Antibody variants against a DUF6504 domain-containing protein

A tryptophan near the end of a strand, just before a short turn, marks the site studied here on a DUF6504 domain-containing protein from Chloroflexota. The binder is an antibody Fv, and each step applies one mutation to the running best. All structures and outcomes are computed rather than measured, so real binding may differ.

Target sequence: MSEVRVHCAGGAEYPQQPRVFEWLGARYSVAQVLHEWRLPDGIGYRVSTADGAQYELVYRPAREVWEVHALVD

Starting antibody: VH: EVQLVQSGAEVKKPGSSVKVSCKASGGSFSNSVISWVRQAPGQGLEWMGVIAIFNDFINYAQKFQGRVTITADESTSTAYMELSSLRSEDTAVYYCARVSFGEGFRTSWGQGTLVTVSS VL: NFMLTQPHSVSESPGKTVTISCTRSSGNIGGAYVQWYQQRPGSAPTTVIYEDNERPSGVPDRFSGSIDSSSNSASLTISGLKTEDEADYYCQSVDSVRRVGVFGGGTKLTVL

Structure prediction before any mutation:
């Protein structure tokens, strides 16, 4: 369980293309998915929000959770 | 279902520090977000800072930056808030508050810890 | 940096309905969730609304929360007022840029 919720475009097995994420009580709209990559245990996304801030969102399917890290400008 | 028990009241001298503990029981501590909030006598609630345990994210209100340190110890399911360089206007009741997902979303508050800074 | 403005006090008779406003000074109220806390004298706060309009278990359904984008405000509505509802009420939201919590100034509800 994590304190982040991610809303994606629909997908078959895994969440795909994050559109909105909720973290620490705030809602962030994804302006752009900058990069995505496969991990042995998940899928990572680097995203930007309208204010130009960047985040890494990682989905871990084994536990069905998302992780978030804010990136330094 | 989730209980937060805080350490007891303290009387401190100006210039000293106080460290308040907040022990959680029930639920998953590692998935918790713990906020610290204070209330001076007759005043409203004032947000101080937060720790998101899972990813060790910590942040503070600008007013307290440099004087407050929030930590957590997962082995004891305890969060801590330390406030240094105490002044008389730091006299307040200090609360911890927890949010936990996965077992039904709930927020819970500790009972409060009175810190009195005598001049 | 934004502020949340609440009326200092409101009063209403038992059985009636009261609404407490919480107006955000800048940025969109809908950009972060709003919580509402009740605090009786001498007690710790308790949560009566989280995530804008959700009630924790044990909070009666006469408590409701709402968001009004046009006035950039949140509201706590308490219907069927009871004398035990007399308390201070605080709204709280998040500054997503600074990632800090923000409380309203609080509203004293008197039930006469």
């Amino acid at each position: 369980m994590s304190e982040v919720r991610v809303h994606c475009a629909g997908g078959a097995e895994y969440p795909q293309q994050p559109r909105v994420f909720e973290w620490l009580g705030a809602r962030y709209s994804v302006a752009q998915v900058l990069h995505e990559w496969r991990l042995p245990d998940g899928i990572g996304y680097r995203v930007s929000t309208a204010d130009g801030a960047q985040y890494e969102l990682v989905y871990r399917p084994a536990r069905e959770v998302w992780e978030v890290h804010a990136l330094v400008d | 279902e989730v209980q937060l028990v805080q350490s007891g009241a303290e009387v401190k001298k100006p210039g000293s520090s106080v460290k308040v503990s907040c022990k959680a029981s029930g639920g998953s501590f590692s998935n918790s977000v713990i906020s610290w909030v204070r209330q001076a006598p007759g005043q409203g609630l004032e947000w101080m800072g937060v720790i998101a345990i899972f990813n060790d994210f910590i942040n503070y209100a600008q007013k307290f930056q440099g004087r407050v340190t929030i930590t957590a110890d997962e082995s004891t399911s305890t969060a801590y808030m330390e406030l240094s360089s105490l002044r008389s206007e730091d006299t307040a009741v200090y609360y911890c508050a927890r949010v936990s997902f996965g077992e039904g979303f709930r927020t819970s508050w500790g009972q409060g810890t009175l810190v009195t800074v005598s001049s | 940096n934004f502020m949340l403005t609440q009326p200092h006090s409101v009063s209403e008779s038992p059985g009636k309905t009261v609404t407490i406003s919480c107006t955000r000074s800048s940025g969109n109220i809908g950009g972060a969730y709003v919580q509402w806390y009740q605090q009786r004298p001498g007690s710790a706060p308790t949560t009566v609304i989280y995530e804008d309009n959700e009630r924790p278990s044990g909070v009666p359904d006469r408590f409701s929360g709402s968001i009004d984008s046009s006035s950039n405000s949140a509201s706590l509505t308490i219907s069927g007022l009871k004398t035990e509802d007399e308390a201070d009420y605080y709204c709280q939201s998040v500054d997503s840029v600074r990632r800090v919590g923000v409380f309203g100034g609080g509203t004293k509800l008197t039930v006469l």

Residues are numbered sequentially along each chain. The tryptophan is target Trp23, and the turn, Leu24 and Gly25, leads into a strand running from Ala26 to Tyr28. In the starting model, the heavy-chain loops meet Trp23, Leu24, the target's N-terminus and its strand around Glu67. The light-chain loops lie mainly along target residues Glu22 to Tyr28.

Step 1 is light-chain G31N, in CDR-L1, and predicted affinity goes up. Asparagine keeps the backbone-to-backbone hydrogen bond that glycine makes with target Arg27, and the backbone of neighbouring light-chain Gly30 gains a hydrogen bond to the same arginine. The new side chain makes no contact itself, so the benefit may come from steadying a flexible loop. G31N is carried forward.

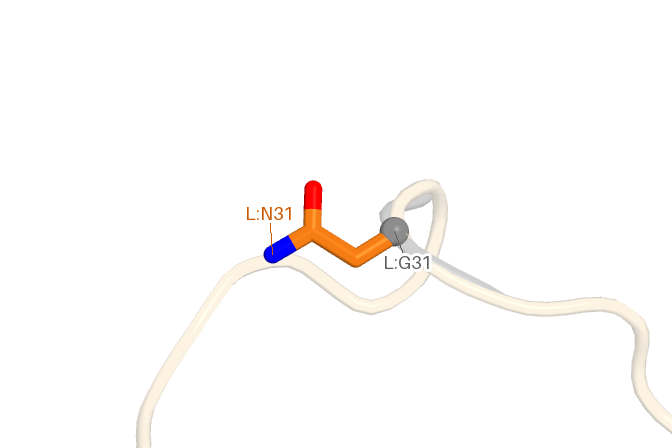
Light-chain G31N, with no target residue near enough to draw; close-ups show the old side chain in gray, the new one in orange and any target residues in blue. Throughout, dashed lines are the polar contacts of just the one model drawn; a bond that most other predictions lack is treated as absent in the text.

Step 2, heavy-chain F54S in CDR-H2, is computed to be inconsequential. Phenylalanine rests against target Glu67, whereas serine touches target Met1 and hydrogen-bonds to the backbone of Met1 and Ser2. Heavy-chain Val33 also loses its contact with target Glu3. The gains and losses appear to cancel, and Phe54 stays.

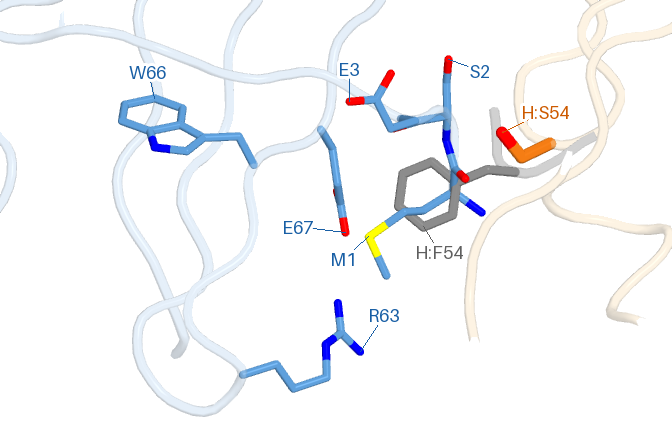
Heavy-chain F54S among target Met1, Ser2, Glu3, Arg63, Trp66 and Glu67.

In step 3, following light-chain S96I in CDR-L3, modelled binding is greatly reduced. Serine lies against target Tyr28 and hydrogen-bonds to it through its own backbone. The isoleucine variant cannot be placed reliably on the target, so its contacts are unknown. A bulky side chain that branches next to the backbone may obstruct this close approach. Ser96 is retained.

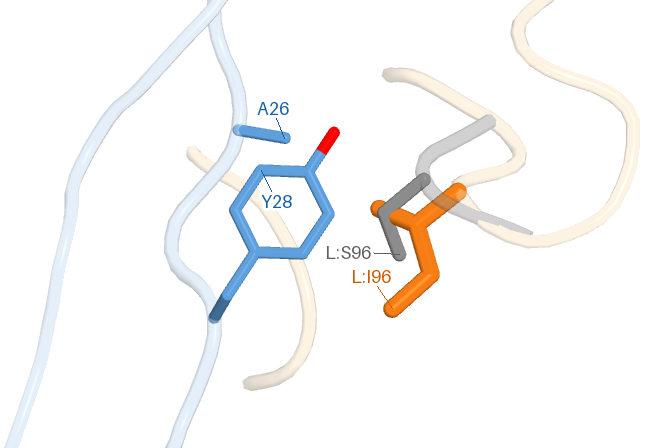
Light-chain S96I beside target Ala26 and Tyr28.

If light-chain N31D is applied, as in step 4, binding is expected to stay flat. Aspartate makes the same main-chain hydrogen bond with target Arg27 as asparagine, and its negative charge produces no salt bridge. The running best keeps Asn31.

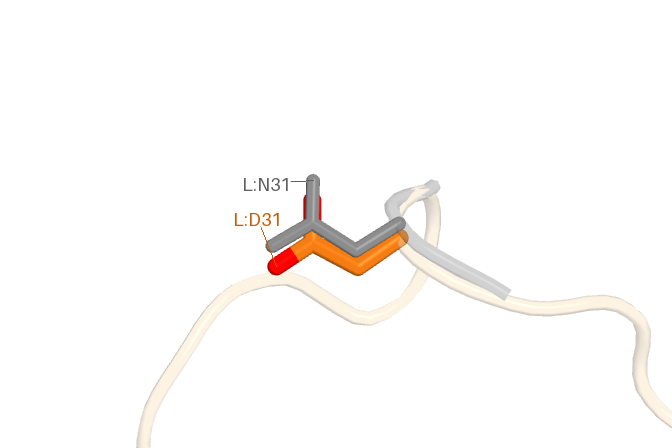
Light-chain N31D, with no target residue close enough to appear.

Step 5 makes heavy-chain F57V in CDR-H2, and predicted affinity falls sharply. The phenylalanine ring sits against target Trp23 and Leu24, a hydrophobic pair well suited to an aromatic partner. Valine is also hydrophobic but is probably too short to cover them, although the variant gives no dependable structure in which to check this. Phe57 stays.

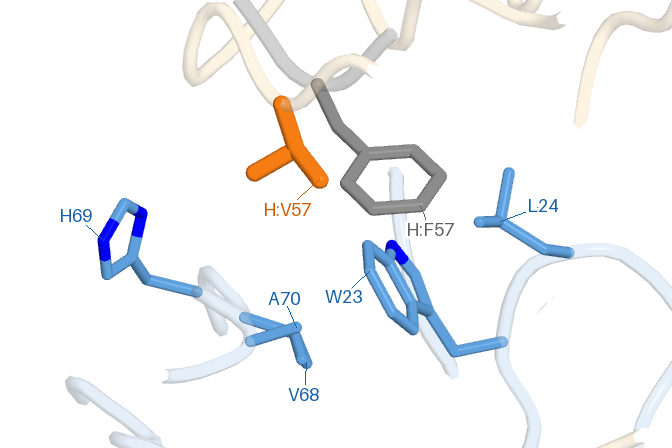
Heavy-chain F57V with target Trp23, Leu24, Val68, His69 and Ala70.

For step 6, heavy-chain F54I, the computed verdict is neutral. The ring's contact with target Glu67 disappears, and isoleucine finds no lasting contact in its place. Together with the serine result, this suggests that position 54 contributes little. The running best is unchanged.

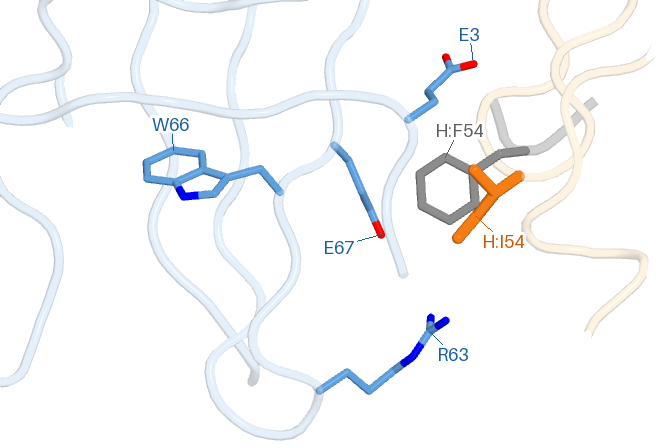
Heavy-chain F54I near target Glu3, Arg63, Trp66 and Glu67.

After light-chain D52T in CDR-L2, step 7, predicted binding is reduced. The aspartate has no persistent target contact in the running best, and the placement of the threonine variant is uncertain, so the contacts do not explain the loss. One possibility is that the negative charge complements nearby target Arg27. The aspartate is kept.

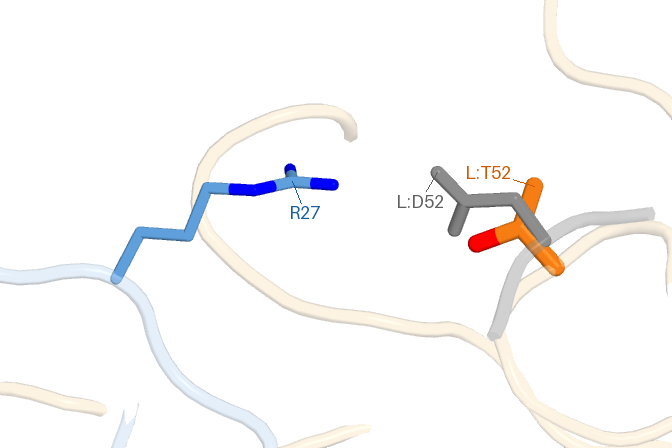
Light-chain D52T beside target Arg27.

When step 8 applies light-chain R99A in CDR-L3, binding is expected to go down. The long arginine side chain lies against target Trp23 and Tyr55 and hydrogen-bonds to the tyrosine. No trustworthy pose emerges for alanine, whose methyl group presumably supplies neither the reach nor the polar tip. The mutation is set aside.

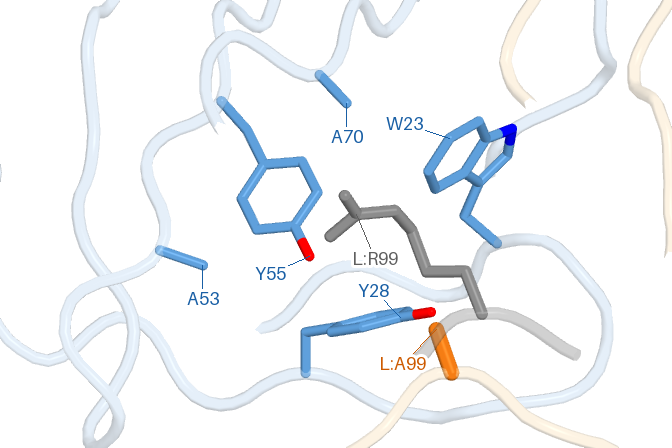
Light-chain R99A with target Trp23, Tyr28, Ala53, Tyr55 and Ala70.

Step 9 makes light-chain R99K, and predicted affinity rises. Like arginine, lysine offers a hydrocarbon stem to target Trp23 and Tyr55 and a hydrogen bond to Tyr55. Elsewhere, heavy-chain Asn55 comes into contact with Trp23. The partners of position 99 are unchanged and do not explain the gain, though the smaller charged tip may fit more easily. R99K joins G31N in the running best.

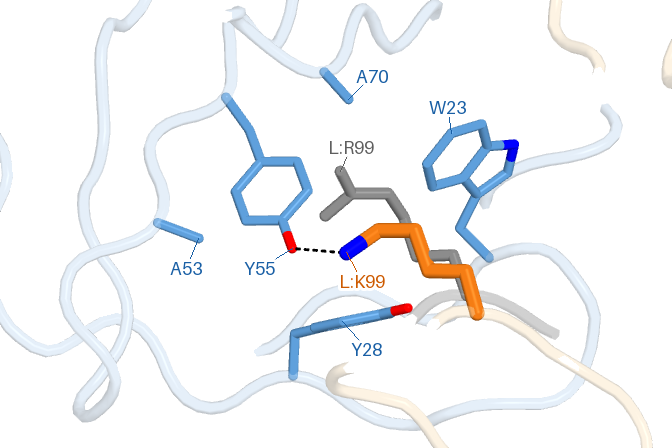
Light-chain R99K with target Trp23, Tyr28, Ala53, Tyr55 and Ala70.

Step 10, heavy-chain A52D in CDR-H2, is computed to be beneficial. Alanine only grazes target Leu24, whereas aspartate forms a hydrogen bond with target Trp23. Tryptophan is largely hydrophobic, but its ring NH is a donor that a carboxylate can satisfy. This bond plausibly outweighs the accompanying loss of contact between heavy-chain Asn55 and Trp23. A52D is carried forward.

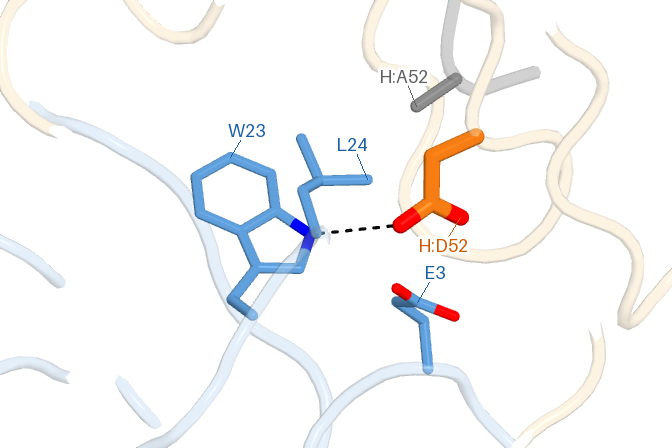
Heavy-chain A52D beside target Glu3, Trp23 and Leu24.

Following light-chain S96Y in step 11, modelled binding weakens. Tyrosine still touches target Tyr28, but the backbone hydrogen bond that serine makes to it is gone. A new contact between heavy-chain Phe101 and target Arg5 does not make up the difference. As with isoleucine, bulk seems to hinder the loop's approach, and Ser96 remains.

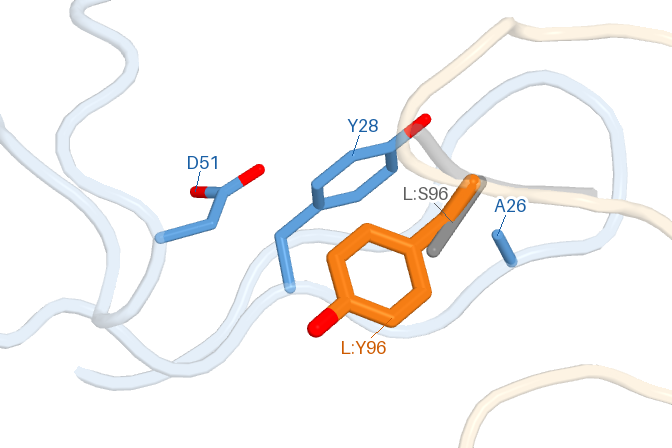
Light-chain S96Y with target Ala26, Tyr28 and Asp51.

If light-chain Y33N is made in CDR-L1, as in step 12, binding is expected to drop. Tyrosine spreads across target Glu22, Gly25 and Arg27 and hydrogen-bonds to Glu22. Asparagine preserves the main-chain bond with Gly25 and forms a hydrogen bond to Arg27, but gives up the packing and the bond to Glu22. A small amide apparently cannot replace the broad ring and its hydroxyl, so Tyr33 stays.

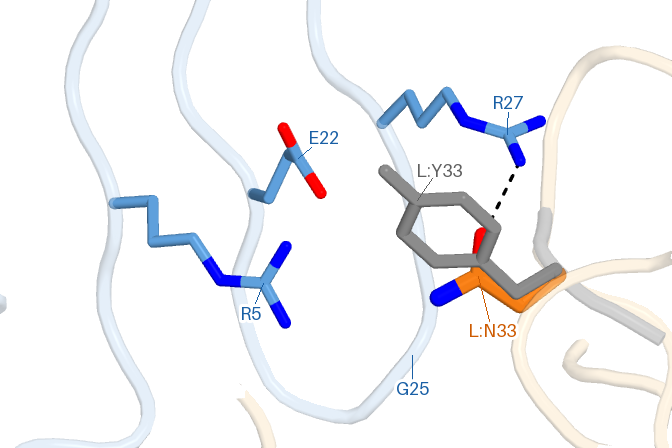
Light-chain Y33N among target Arg5, Glu22, Gly25 and Arg27.

Step 13 repeats light-chain N31D, now alongside light-chain Lys99 and heavy-chain Asp52, and predicted affinity stays about the same. Either residue again holds target Arg27 through the backbone, which fits a role in loop shape more than in charge pairing. Asn31 is retained.

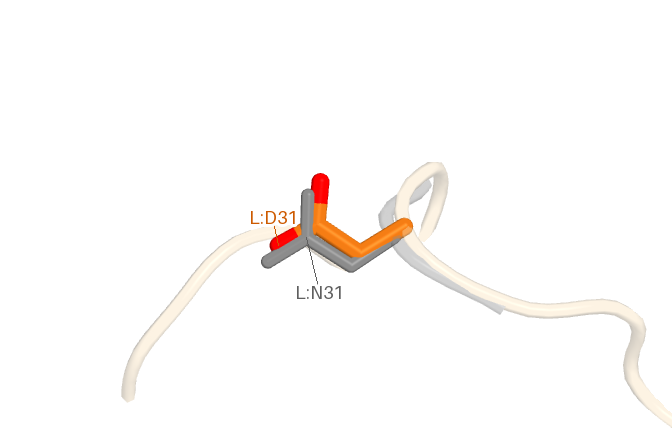
Light-chain N31D, without any target residue in drawing range.

For step 14, light-chain S96A, the computed effect is negligible. Alanine preserves both the packing against target Tyr28 and the backbone hydrogen bond to it. Read beside the isoleucine and tyrosine variants, this suggests that serine's small size matters and its hydroxyl is dispensable. The running best keeps serine.

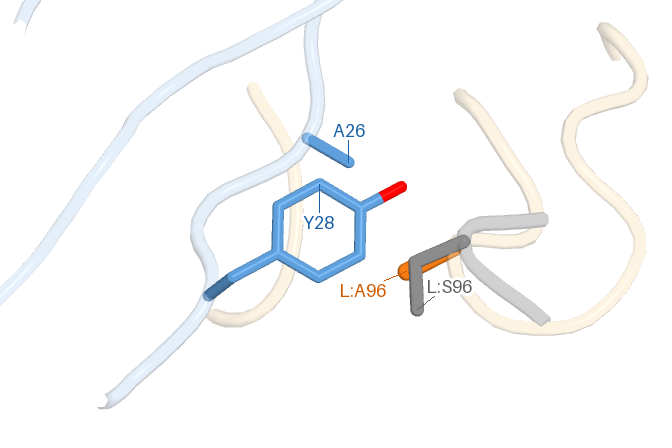
Light-chain S96A beside target Ala26 and Tyr28.

In step 15, after heavy-chain D52Y, modelled binding is greatly reduced. Tyrosine presses against target Trp23 and Leu24 and hydrogen-bonds to the Leu24 backbone, while heavy-chain Asn31 gains a bond to the backbone of target Met1. However, the aspartate's bond to Trp23 is lost, as are the contact of heavy-chain Phe54 with target Ser2 and the backbone bond from light-chain Ser96 to target Tyr28. Changes in both chains suggest that the large ring shifts how the whole antibody sits. The aspartate stays.

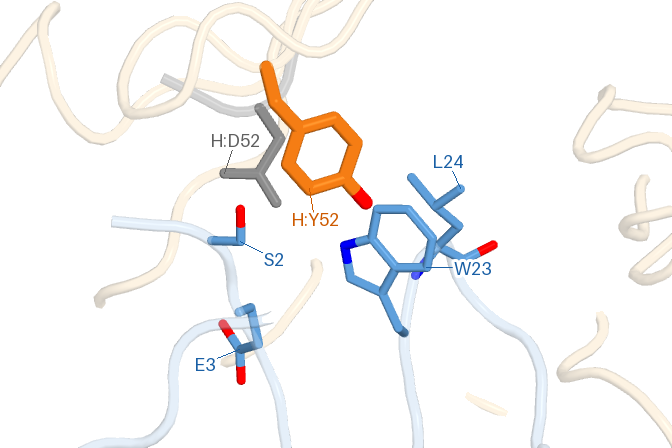
Heavy-chain D52Y with target Ser2, Glu3, Trp23 and Leu24.

The best design overall combines light-chain G31N+R99K with heavy-chain A52D. Its predicted binding is far better than that of the starting antibody, and its interface is modelled with confidence.

Final antibody: VH: EVQLVQSGAEVKKPGSSVKVSCKASGGSFSNSVISWVRQAPGQGLEWMGVIDIFNDFINYAQKFQGRVTITADESTSTAYMELSSLRSEDTAVYYCARVSFGEGFRTSWGQGTLVTVSS VL: NFMLTQPHSVSESPGKTVTISCTRSSGNIGNAYVQWYQQRPGSAPTTVIYEDNERPSGVPDRFSGSIDSSSNSASLTISGLKTEDEADYYCQSVDSVRKVGVFGGGTKLTVL

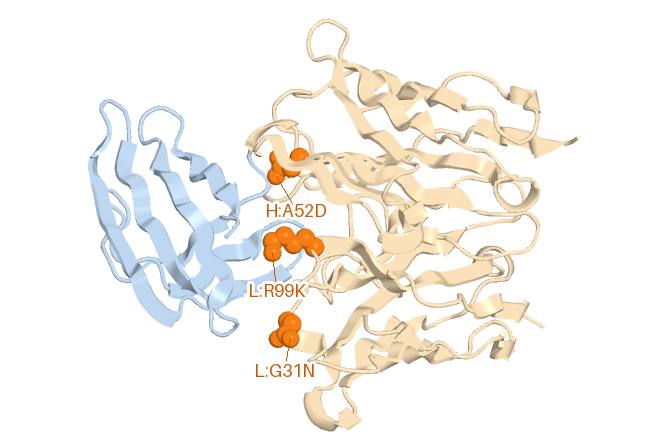
The whole final complex, with the target in pale blue, the antibody in pale orange and the side chains that differ from the start as orange spheres.

The predictions favor a binder that meets target Trp23 with several kinds of chemistry: an aromatic ring at heavy-chain 57, a compact hydrogen-bond acceptor at heavy-chain 52, and a long side chain with a donor tip at light-chain 99. At that last position, which also engages target Tyr55, lysine is preferred to arginine.

Along the target's turn and the following strand, they favor tyrosine at light-chain 33 and residues that support backbone hydrogen bonds: asparagine or aspartate at light-chain 31, and serine or alanine at light-chain 96. Aspartate is also preferred to threonine at light-chain 52, where it forms a salt bridge with target Arg27 in the final model. Heavy-chain 54 is permissive, accepting phenylalanine, serine or isoleucine about equally.

The changes predicted to weaken binding are shrinking heavy-chain Phe57 or light-chain Tyr33, cutting light-chain 99 back to alanine, removing the acid at light-chain 52, and adding bulk at light-chain 96 or a large ring at heavy-chain 52, even when the variant gains new contacts.